# Minibinder variants on a helical face of SlyA

The binder covers a largely helical surface of the bacterial transcriptional regulator SlyA, where prolines, alanines and branched hydrophobic residues lie among charged side chains.

Target sequence: MVPPRGKEQFGFDLARLARLWRARLDERLAPLGLTQAKWTILLHLSKADGHLPQRELVDRVGVEGPTLVRVLDGLERLGLLERRDCPTDRRSKIVHLTPAATPLIVEIAAIAAALRTEVMTGLDDADLDLCQRIIARMTSNLGGNRAEDGDAQ

Starting 85-residue minibinder: SSEERARELARRLLRLYERLLNARSLEEGRRLAREFVKIAKELGELLKENGIEKVVYRESEDSEITLTMRKGQQYLYIKAKPVSQ

Co-folded model of the target and the binder:
């Protein structure tokens, strides 16, 4: 294995880390019947008080509308969400979590936490803090984020 | 009162969820998840029995749990940060 030699290799290493982390998470969530699209939808809904207009969910998840609809159909067949007509706009649908989704959402969080702990093995808080600051700065450089009170973004 | 008890159950749920976000193993995480679901059911039943439509427990802007009951259905919102690692 050729060791990293600087800025060029850092970018490849970061992308590789992200892919490996996602792959391990997908492996652990697969027995629950969850793809990345499915658990991402469930978590966005959970963060939004359990419901969102379908158009807004399309925007937040970042997939094409027809793709989202197919995933929502699957989740609805599982009884994890339902779609209702918007009372103020009959052409819109509101996507709602059902109570059946709560145990699954909590289990997803548990699985993600356990994996995060494994990934962080051998790292102390100072190392993690430094890494987070470095990543935040690089993110800011790419996004042109506005400066906010003391934030690196 | 029923409202005070509901808030205490919500507080316990939030603390369980924060511990779950810092689970050291899958086994620990699953144990905490089962306890969370048990207490969430208890809270939902309490709200329904007493006609309480909503309970909120907030420790900070980044640590909050809301349960809302509408037509017998429970809607859950959690904003939580990981417990210090």
């Amino acid at each position: 294995m050729v060791p990293p030699r600087g800025k060029e290799q850092f970018g490849f290493d970061l992308a590789r880390l992200a892919r490996l982390w996602r792959a391990r998470l997908d492996e652990r969530l697969a027995p629950l019947g969850l793809t990345q699209a499915k658990w991402t939808i469930l978590l966005h809904l959970s963060k939004a008080d359990g419901h969102l207009p379908q158009r807004e969910l399309v925007d937040r998840v970042g997939v094409e509308g027809p793709t989202l609809v197919r995933v929502l159909d699957g989740l609805e067949r599982l009884g994890l969400l339902e779609r209702r007509d918007c009372p103020t706009d009959r052409r819109s649908k509101i996507v709602h979590l059902t109570p059946a989704a709560t145990p699954l959402i909590v289990e997803i969080a548990a699985i993600a936490a356990a994996l995060r702990t494994e990934v962080m093995t051998g790292l102390d808080d100072a190392d993690l803090d430094l890494c987070q600051r470095i990543i935040a700065r690089m993110t800011s450089n790419l996004g042109g984020n506005r400066a906010e009170d003391g934030d690196a973004q | 009162s029923s409202e005070e008890r509901a808030r205490e159950l919500a507080r316990r749920l939030l603390r369980l969820y924060e511990r779950l976000l810092n689970a050291r193993s899958l086994e620990e995480g699953r144990r905490l998840a089962r306890e969370f679901v048990k207490i969430a059911k208890e809270l939902g039943e309490l709200l329904k029995e007493n006609g309480i439509e909503k309970v909120v427990y907030r420790e900070s802007e980044d640590s909050e749990i809301t349960l809302t009951m509408r037509k017998g259905q429970q809607y859950l919102y959690i904003k939580a940060k990981p417990v210090s690692q």

All structures and binding effects here are computed, and only experiments could confirm them. Each design is compared with the template, the best design so far, which is initially the starting sequence. Edited residues always belong to the binder.

## Leucine in place of Gln74

Gln74, on strand 3, grazes target Pro99. Leucine here is predicted to weaken binding sharply. No reliable bound arrangement emerges, and so slight a contact does not explain the loss.

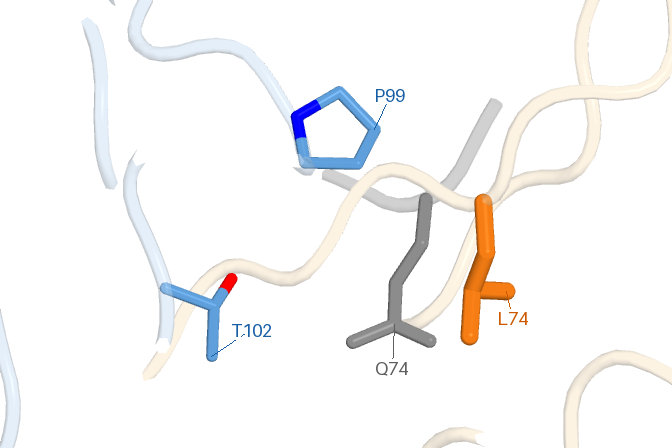
Leucine (orange) in place of Gln74 (gray), with target Pro99 and Thr102 (blue). Each close-up shows one of several predicted models, with close polar atoms joined by dashes; the text goes by what most predictions agree on, which may be fewer bonds.

## Tyrosine in place of Leu20

Leu20, in helix 1, rests against target Ala109 and Ala110. With tyrosine, modelled binding falls steeply. The binder has no convincing placement, perhaps because the larger, more polar ring fits this alanine patch poorly.

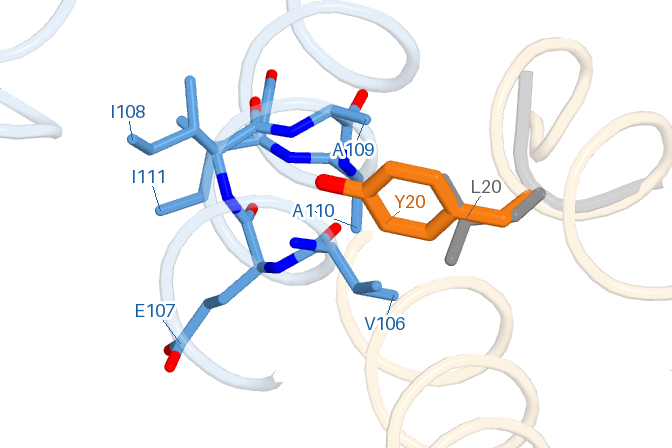
Tyrosine in place of Leu20, overlaid on the template's pose, with target Val106 through Ile111.

## Phenylalanine in place of Tyr17

Tyr17, in helix 1, leans on target Ala109. The phenylalanine variant is expected to bind far worse, and its position is uncertain. Only the hydroxyl is removed, which suggests a role for that group that the contacts do not reveal.

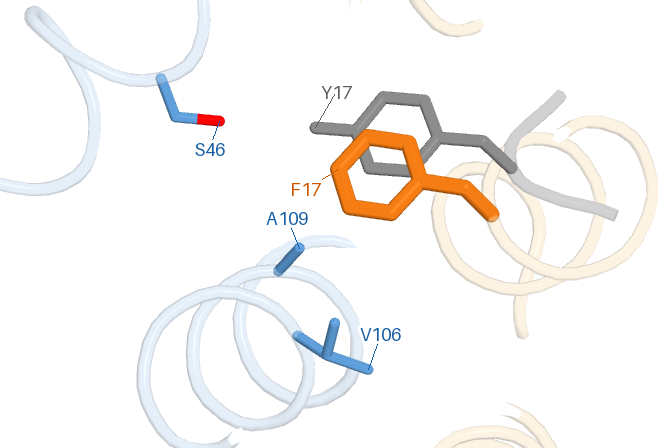
Phenylalanine in place of Tyr17, with target Ser46, Val106 and Ala109.

## Leucine in place of Gly29

Gly29, in helix 2, just reaches target Ala110. The computed interface with leucine ranks far below the template's. No dependable complex results, possibly because a side chain here crowds closely approaching helices.

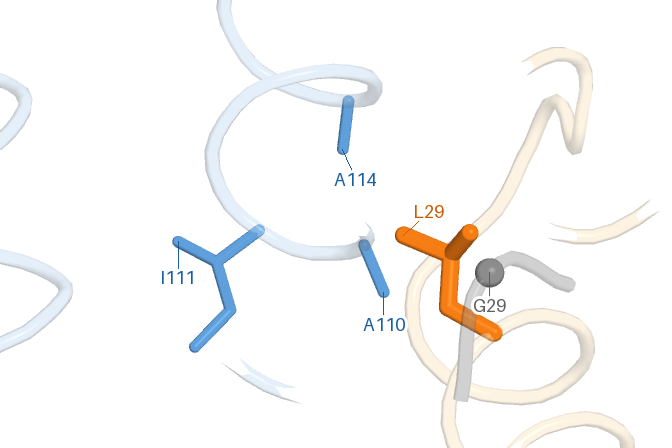
Leucine in place of Gly29, with target Ala110, Ile111 and Ala114.

## Asparagine in place of Arg30, serine in place of Ala33

In helix 2, Arg30 forms a salt bridge with target Glu107, and Ala33 sits against target Val106. Together the edits greatly weaken predicted binding, leaving the complex unresolved. The lost charge pair, a hydroxyl on a nonpolar contact, or both could be responsible.

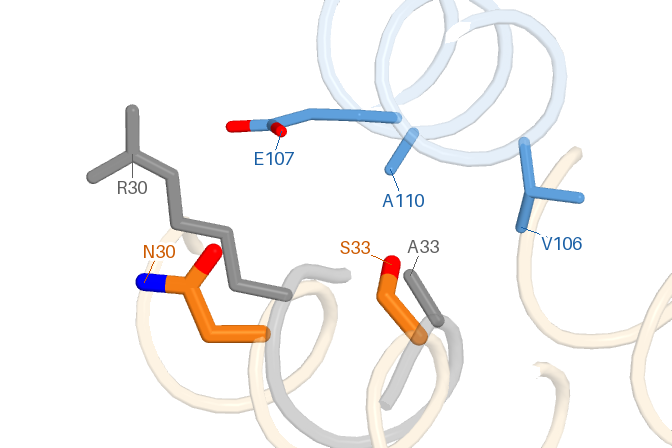
Asparagine in place of Arg30 and serine in place of Ala33, overlaid on the template's pose, with target Val106, Glu107 and Ala110.

## Aspartate in place of Tyr75

Tyr75, on strand 3, hydrogen-bonds to target Arg84. With aspartate, expected binding drops heavily, and no new contacts can be trusted. A carboxylate can pair with arginine, but this short one may be a poor substitute for the ring's reach and surface.

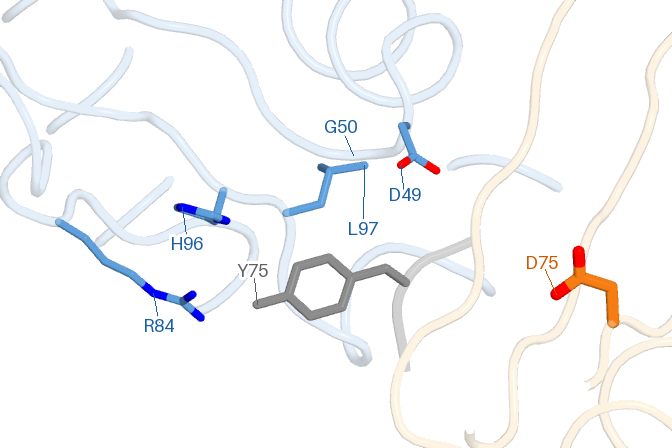
Aspartate in place of Tyr75, overlaid on the template's pose, with target Asp49, Arg84, His96 and Leu97.

## Asparagine in place of Ser25, lysine in place of Tyr77

Loop residue Ser25 brushes target Ala114, while Tyr77 on strand 3 lies against target Lys47 and Asp49. This variant is predicted to bind better and becomes the template. Asn25 keeps the faint contact, and Lys77 rests on target Asp49. A positive charge beside that carboxylate may help, though neither edit can be credited alone.

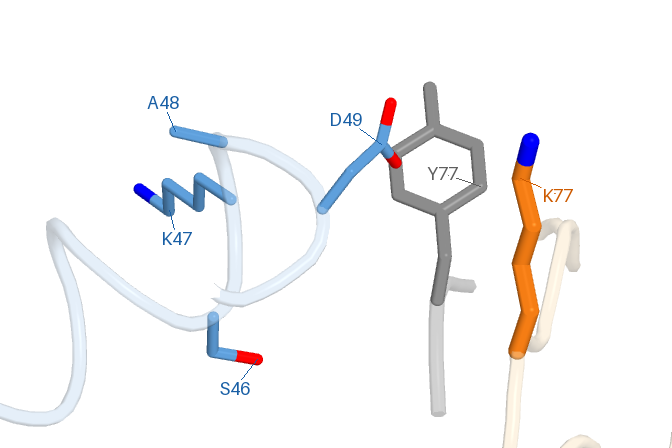
Lysine in place of Tyr77, with target Ser46 through Asp49.

## Glutamine in place of Arg30

Arg30 pairs with target Glu107. With glutamine, the modelled interface is far poorer than the template's and has no settled geometry. A neutral amide can hydrogen-bond but cannot form the salt bridge, a likely source of the loss.

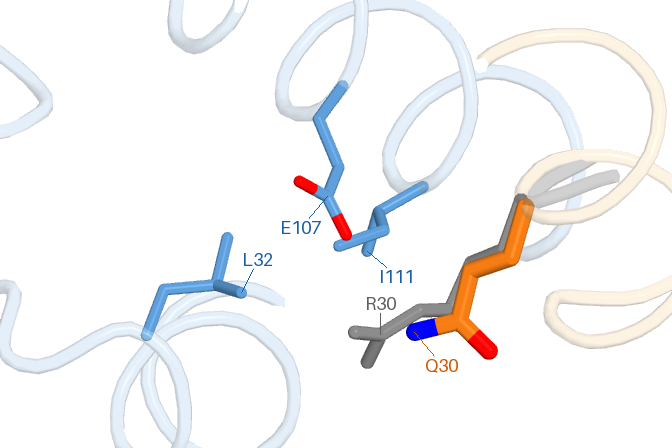
Glutamine in place of Arg30, overlaid on the template's pose, with target Leu32, Glu107 and Ile111.

## Asparagine in place of Lys77

Lys77 lies against target Asp49. Asparagine leaves predicted binding about as it is, so the template keeps lysine. Asn77 hydrogen-bonds to the same aspartate, suggesting that a neutral polar partner can serve as well as a charged one.

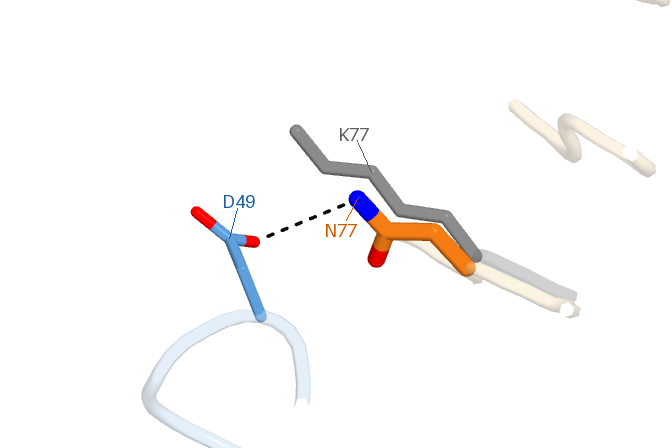
Asparagine in place of Lys77, with target Asp49.

## Phenylalanine in place of Arg30

Arg30 supplies the countercharge to target Glu107. With phenylalanine, computed binding weakens severely, and the binder cannot be placed reliably. Nearby hydrophobic target residues apparently offer the ring too little to offset the lost salt bridge.

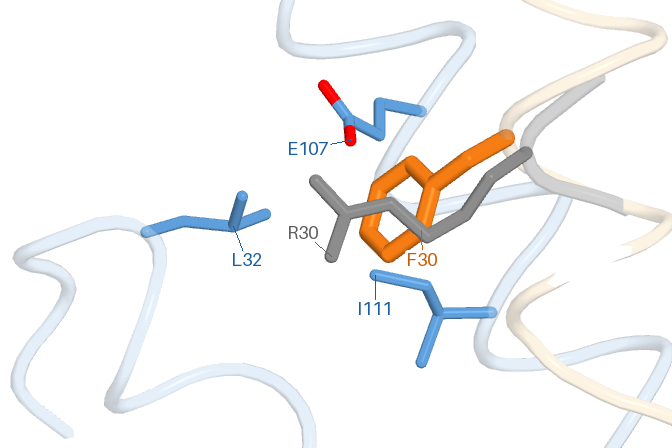
Phenylalanine in place of Arg30, overlaid on the template's pose, with target Leu32, Glu107 and Ile111.

## Glycine in place of Leu76

Leu76, on strand 3, makes marginal contact with target Thr102. The glycine variant is expected to bind much worse, with no clear binding mode. Removing the side chain and freeing the backbone may destabilize the binder's own sheet.

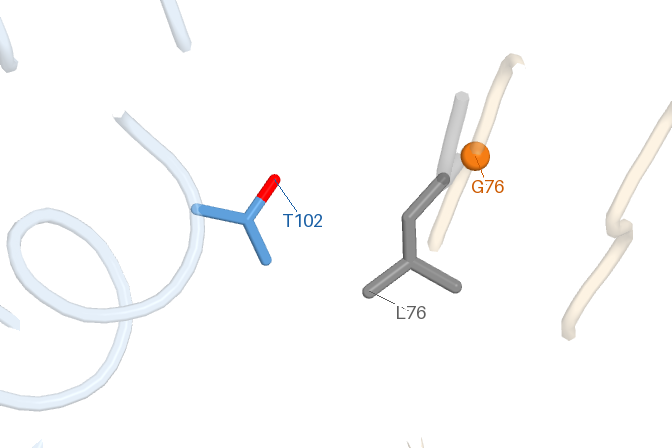
Glycine in place of Leu76, overlaid on the template's pose, with target Thr102.

## Lysine in place of Arg24, glutamate in place of Gln73

Loop residue Arg24 skims target Thr117, and Gln73 on strand 3 rests on target Pro99. The predicted interface is roughly equal to the template's, and neither edit is kept. Both contacts persist, plausibly because lysine preserves the charge at one site and glutamate the shape at the other.

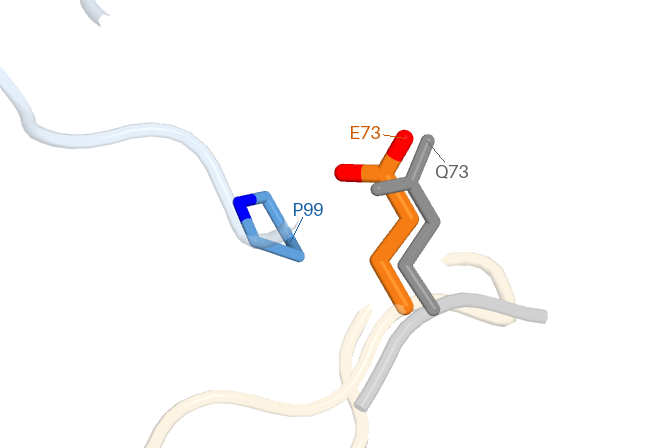
Glutamate in place of Gln73, with target Pro99.

## Glycine in place of Asn22

Asn22, at the end of helix 1, lightly contacts target Ala113 and Thr117. Glycine strengthens predicted binding and enters the template. It retains only a glancing contact with target Thr117, so added packing does not explain the gain. Glycine may ease the turn out of the helix, where binder Leu21 and Ala23 make backbone hydrogen bonds to the target.

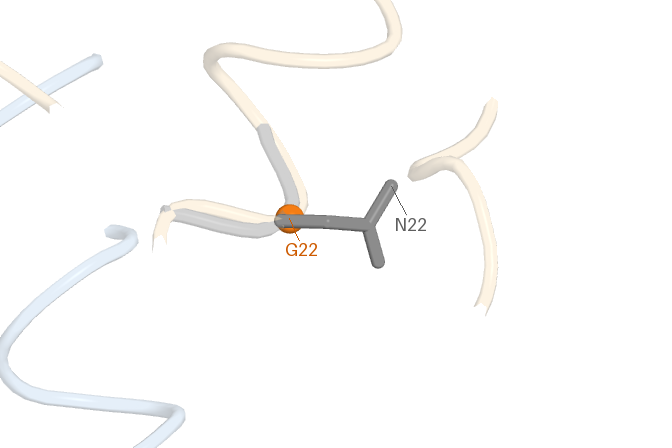
Glycine in place of Asn22, with no target residue near enough to draw.

## Arginine in place of Leu21, aspartate in place of Asn25

Leu21, in helix 1, makes a backbone hydrogen bond to target Arg116, and Asn25 brushes target Ala114. With both edits, modelled binding falls sharply and the complex is poorly defined. Arginine could keep a backbone bond but might repel target Arg116; the aspartate may also contribute.

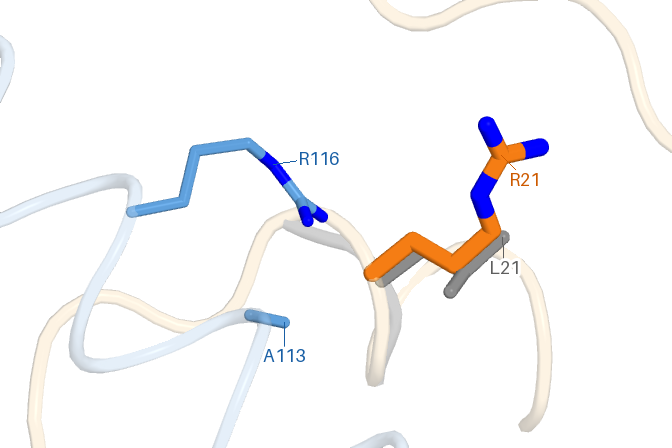
Arginine in place of Leu21, overlaid on the template's pose, with target Ala113 and Arg116.

## Histidine in place of Tyr17, tyrosine in place of Lys77

Tyr17 meets target Ala109, while Lys77 lies against target Asp49 and forms a salt bridge with it in this template. The variant is predicted to bind far worse and lacks a trustworthy placement. It both alters a sensitive tyrosine and removes a charge pair, so the cause cannot be isolated.

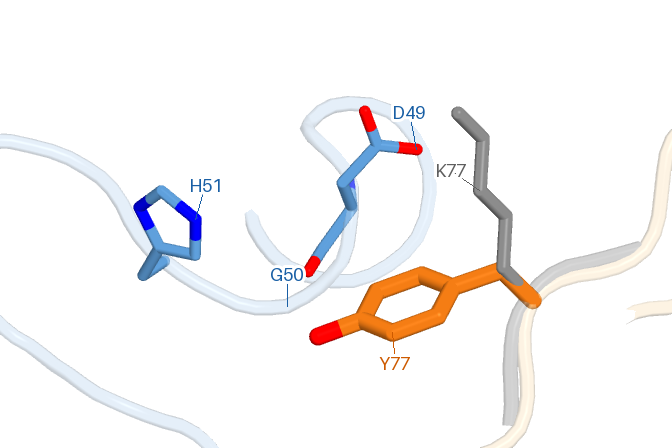
Tyrosine in place of Lys77, overlaid on the template's pose, with target Asp49, Gly50 and His51.

## Tryptophan in place of Ala40

Ala40, in helix 2, has no consistent contact with the target. The computed interface with tryptophan ranks far above the template's, and this design becomes the template. Trp40 settles against target Thr102 and Pro103, while binder Lys77 loses its packing with target Asp49. The broad indole probably covers surface that alanine cannot reach, outweighing that loss.

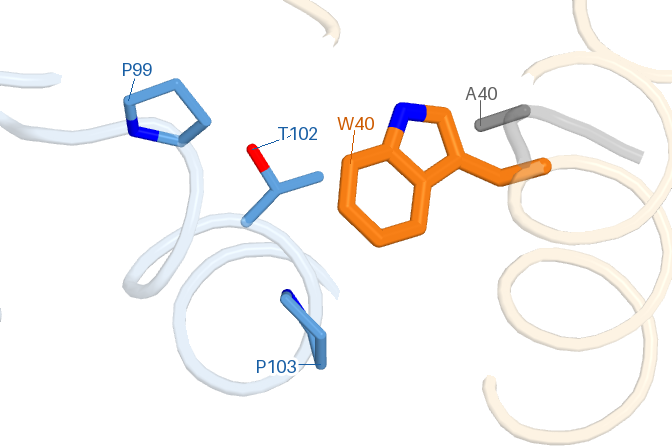
Tryptophan in place of Ala40, with target Pro99, Thr102 and Pro103.

## Alanine in place of Leu20

Leu20 covers target Ala109 and Ala110. Alanine here greatly weakens expected binding. Ala20 only grazes target Ala110 and Ala113, probably leaving a gap. Together with the tyrosine result, this suggests a need for a medium-sized nonpolar side chain.

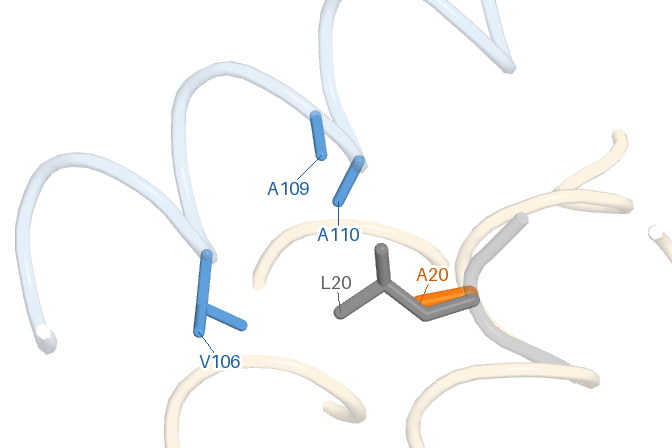
Alanine in place of Leu20, with target Val106, Ala109 and Ala110.

## Isoleucine in place of Leu26

Leu26, in helix 2, nestles against target Ile111. With isoleucine, predicted binding holds steady, and the template keeps leucine. Ile26 makes the same contact, and binder Lys77 regains its packing with target Asp49. The site seems to accept either branching pattern.

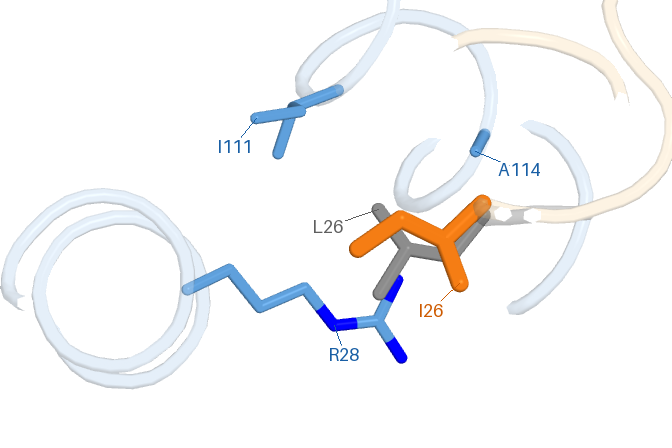
Isoleucine in place of Leu26, with target Arg28, Ile111 and Ala114.

## Methionine in place of Tyr75

In this template, Tyr75 rests on target Pro99. The methionine variant is predicted to bind far worse. Met75 still meets that proline, and binder Lys77 regains its packing with target Asp49, so the contacts do not explain the drop. As with aspartate, the ring or its hydroxyl may be missed.

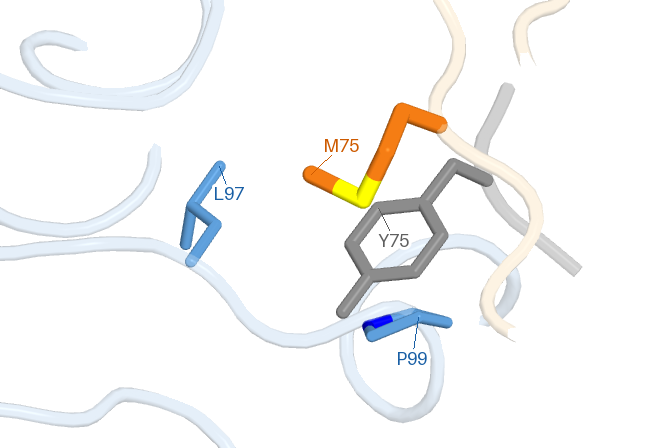
Methionine in place of Tyr75, with target Leu97 and Pro99.

## The best design and what SlyA favors

The best design carries glycine in place of Asn22, asparagine in place of Ser25, tryptophan in place of Ala40 and lysine in place of Tyr77. Its predicted binding ranks far above the starting design's, and its interface is modelled with confidence.

Final sequence: SSEERARELARRLLRLYERLLGARNLEEGRRLAREFVKIWKELGELLKENGIEKVVYRESEDSEITLTMRKGQQYLKIKAKPVSQ

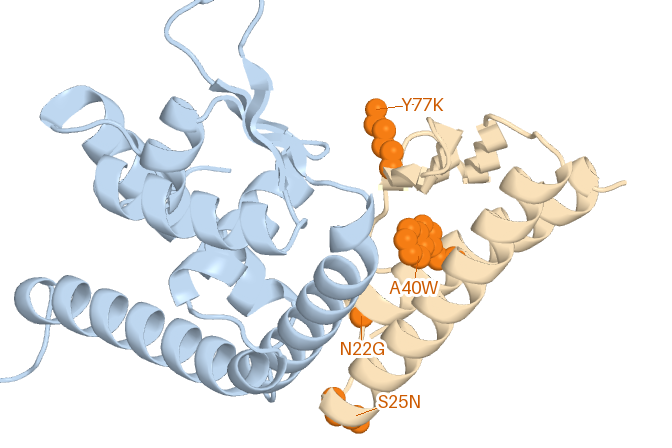
The final complex, with the target pale blue, the binder pale orange and side chains that differ from the start as orange spheres.

The predictions favor a closely fitted nonpolar face along the target helix. Binder Leu20 covers target Ala109 and Ala110, and leucine or isoleucine at binder position 26 meets target Ile111. Binder Ala33 and Phe36 share target Val106, while binder Val37 meets target Pro103 and the large ring of Trp40 extends that patch to target Thr102.

Around this face, they favor binder Arg30 opposite target Glu107, and glycine at position 22, between the backbone hydrogen bonds from binder Leu21 and Ala23 to target Arg116 and Thr117. Beside target Pro99, binder position 75 prefers tyrosine, while position 73 appears to accept glutamine or glutamate. Lysine or asparagine suits binder position 77, near target Asp49.

The predictions argue against neutralizing binder Arg30, making position 20 much smaller or larger, adding bulk at Gly29 or replacing Tyr75. They also favor keeping binder Tyr17, Gln74 and Leu76, which are sensitive to the edits tried despite lying outside the main contacts of the final interface.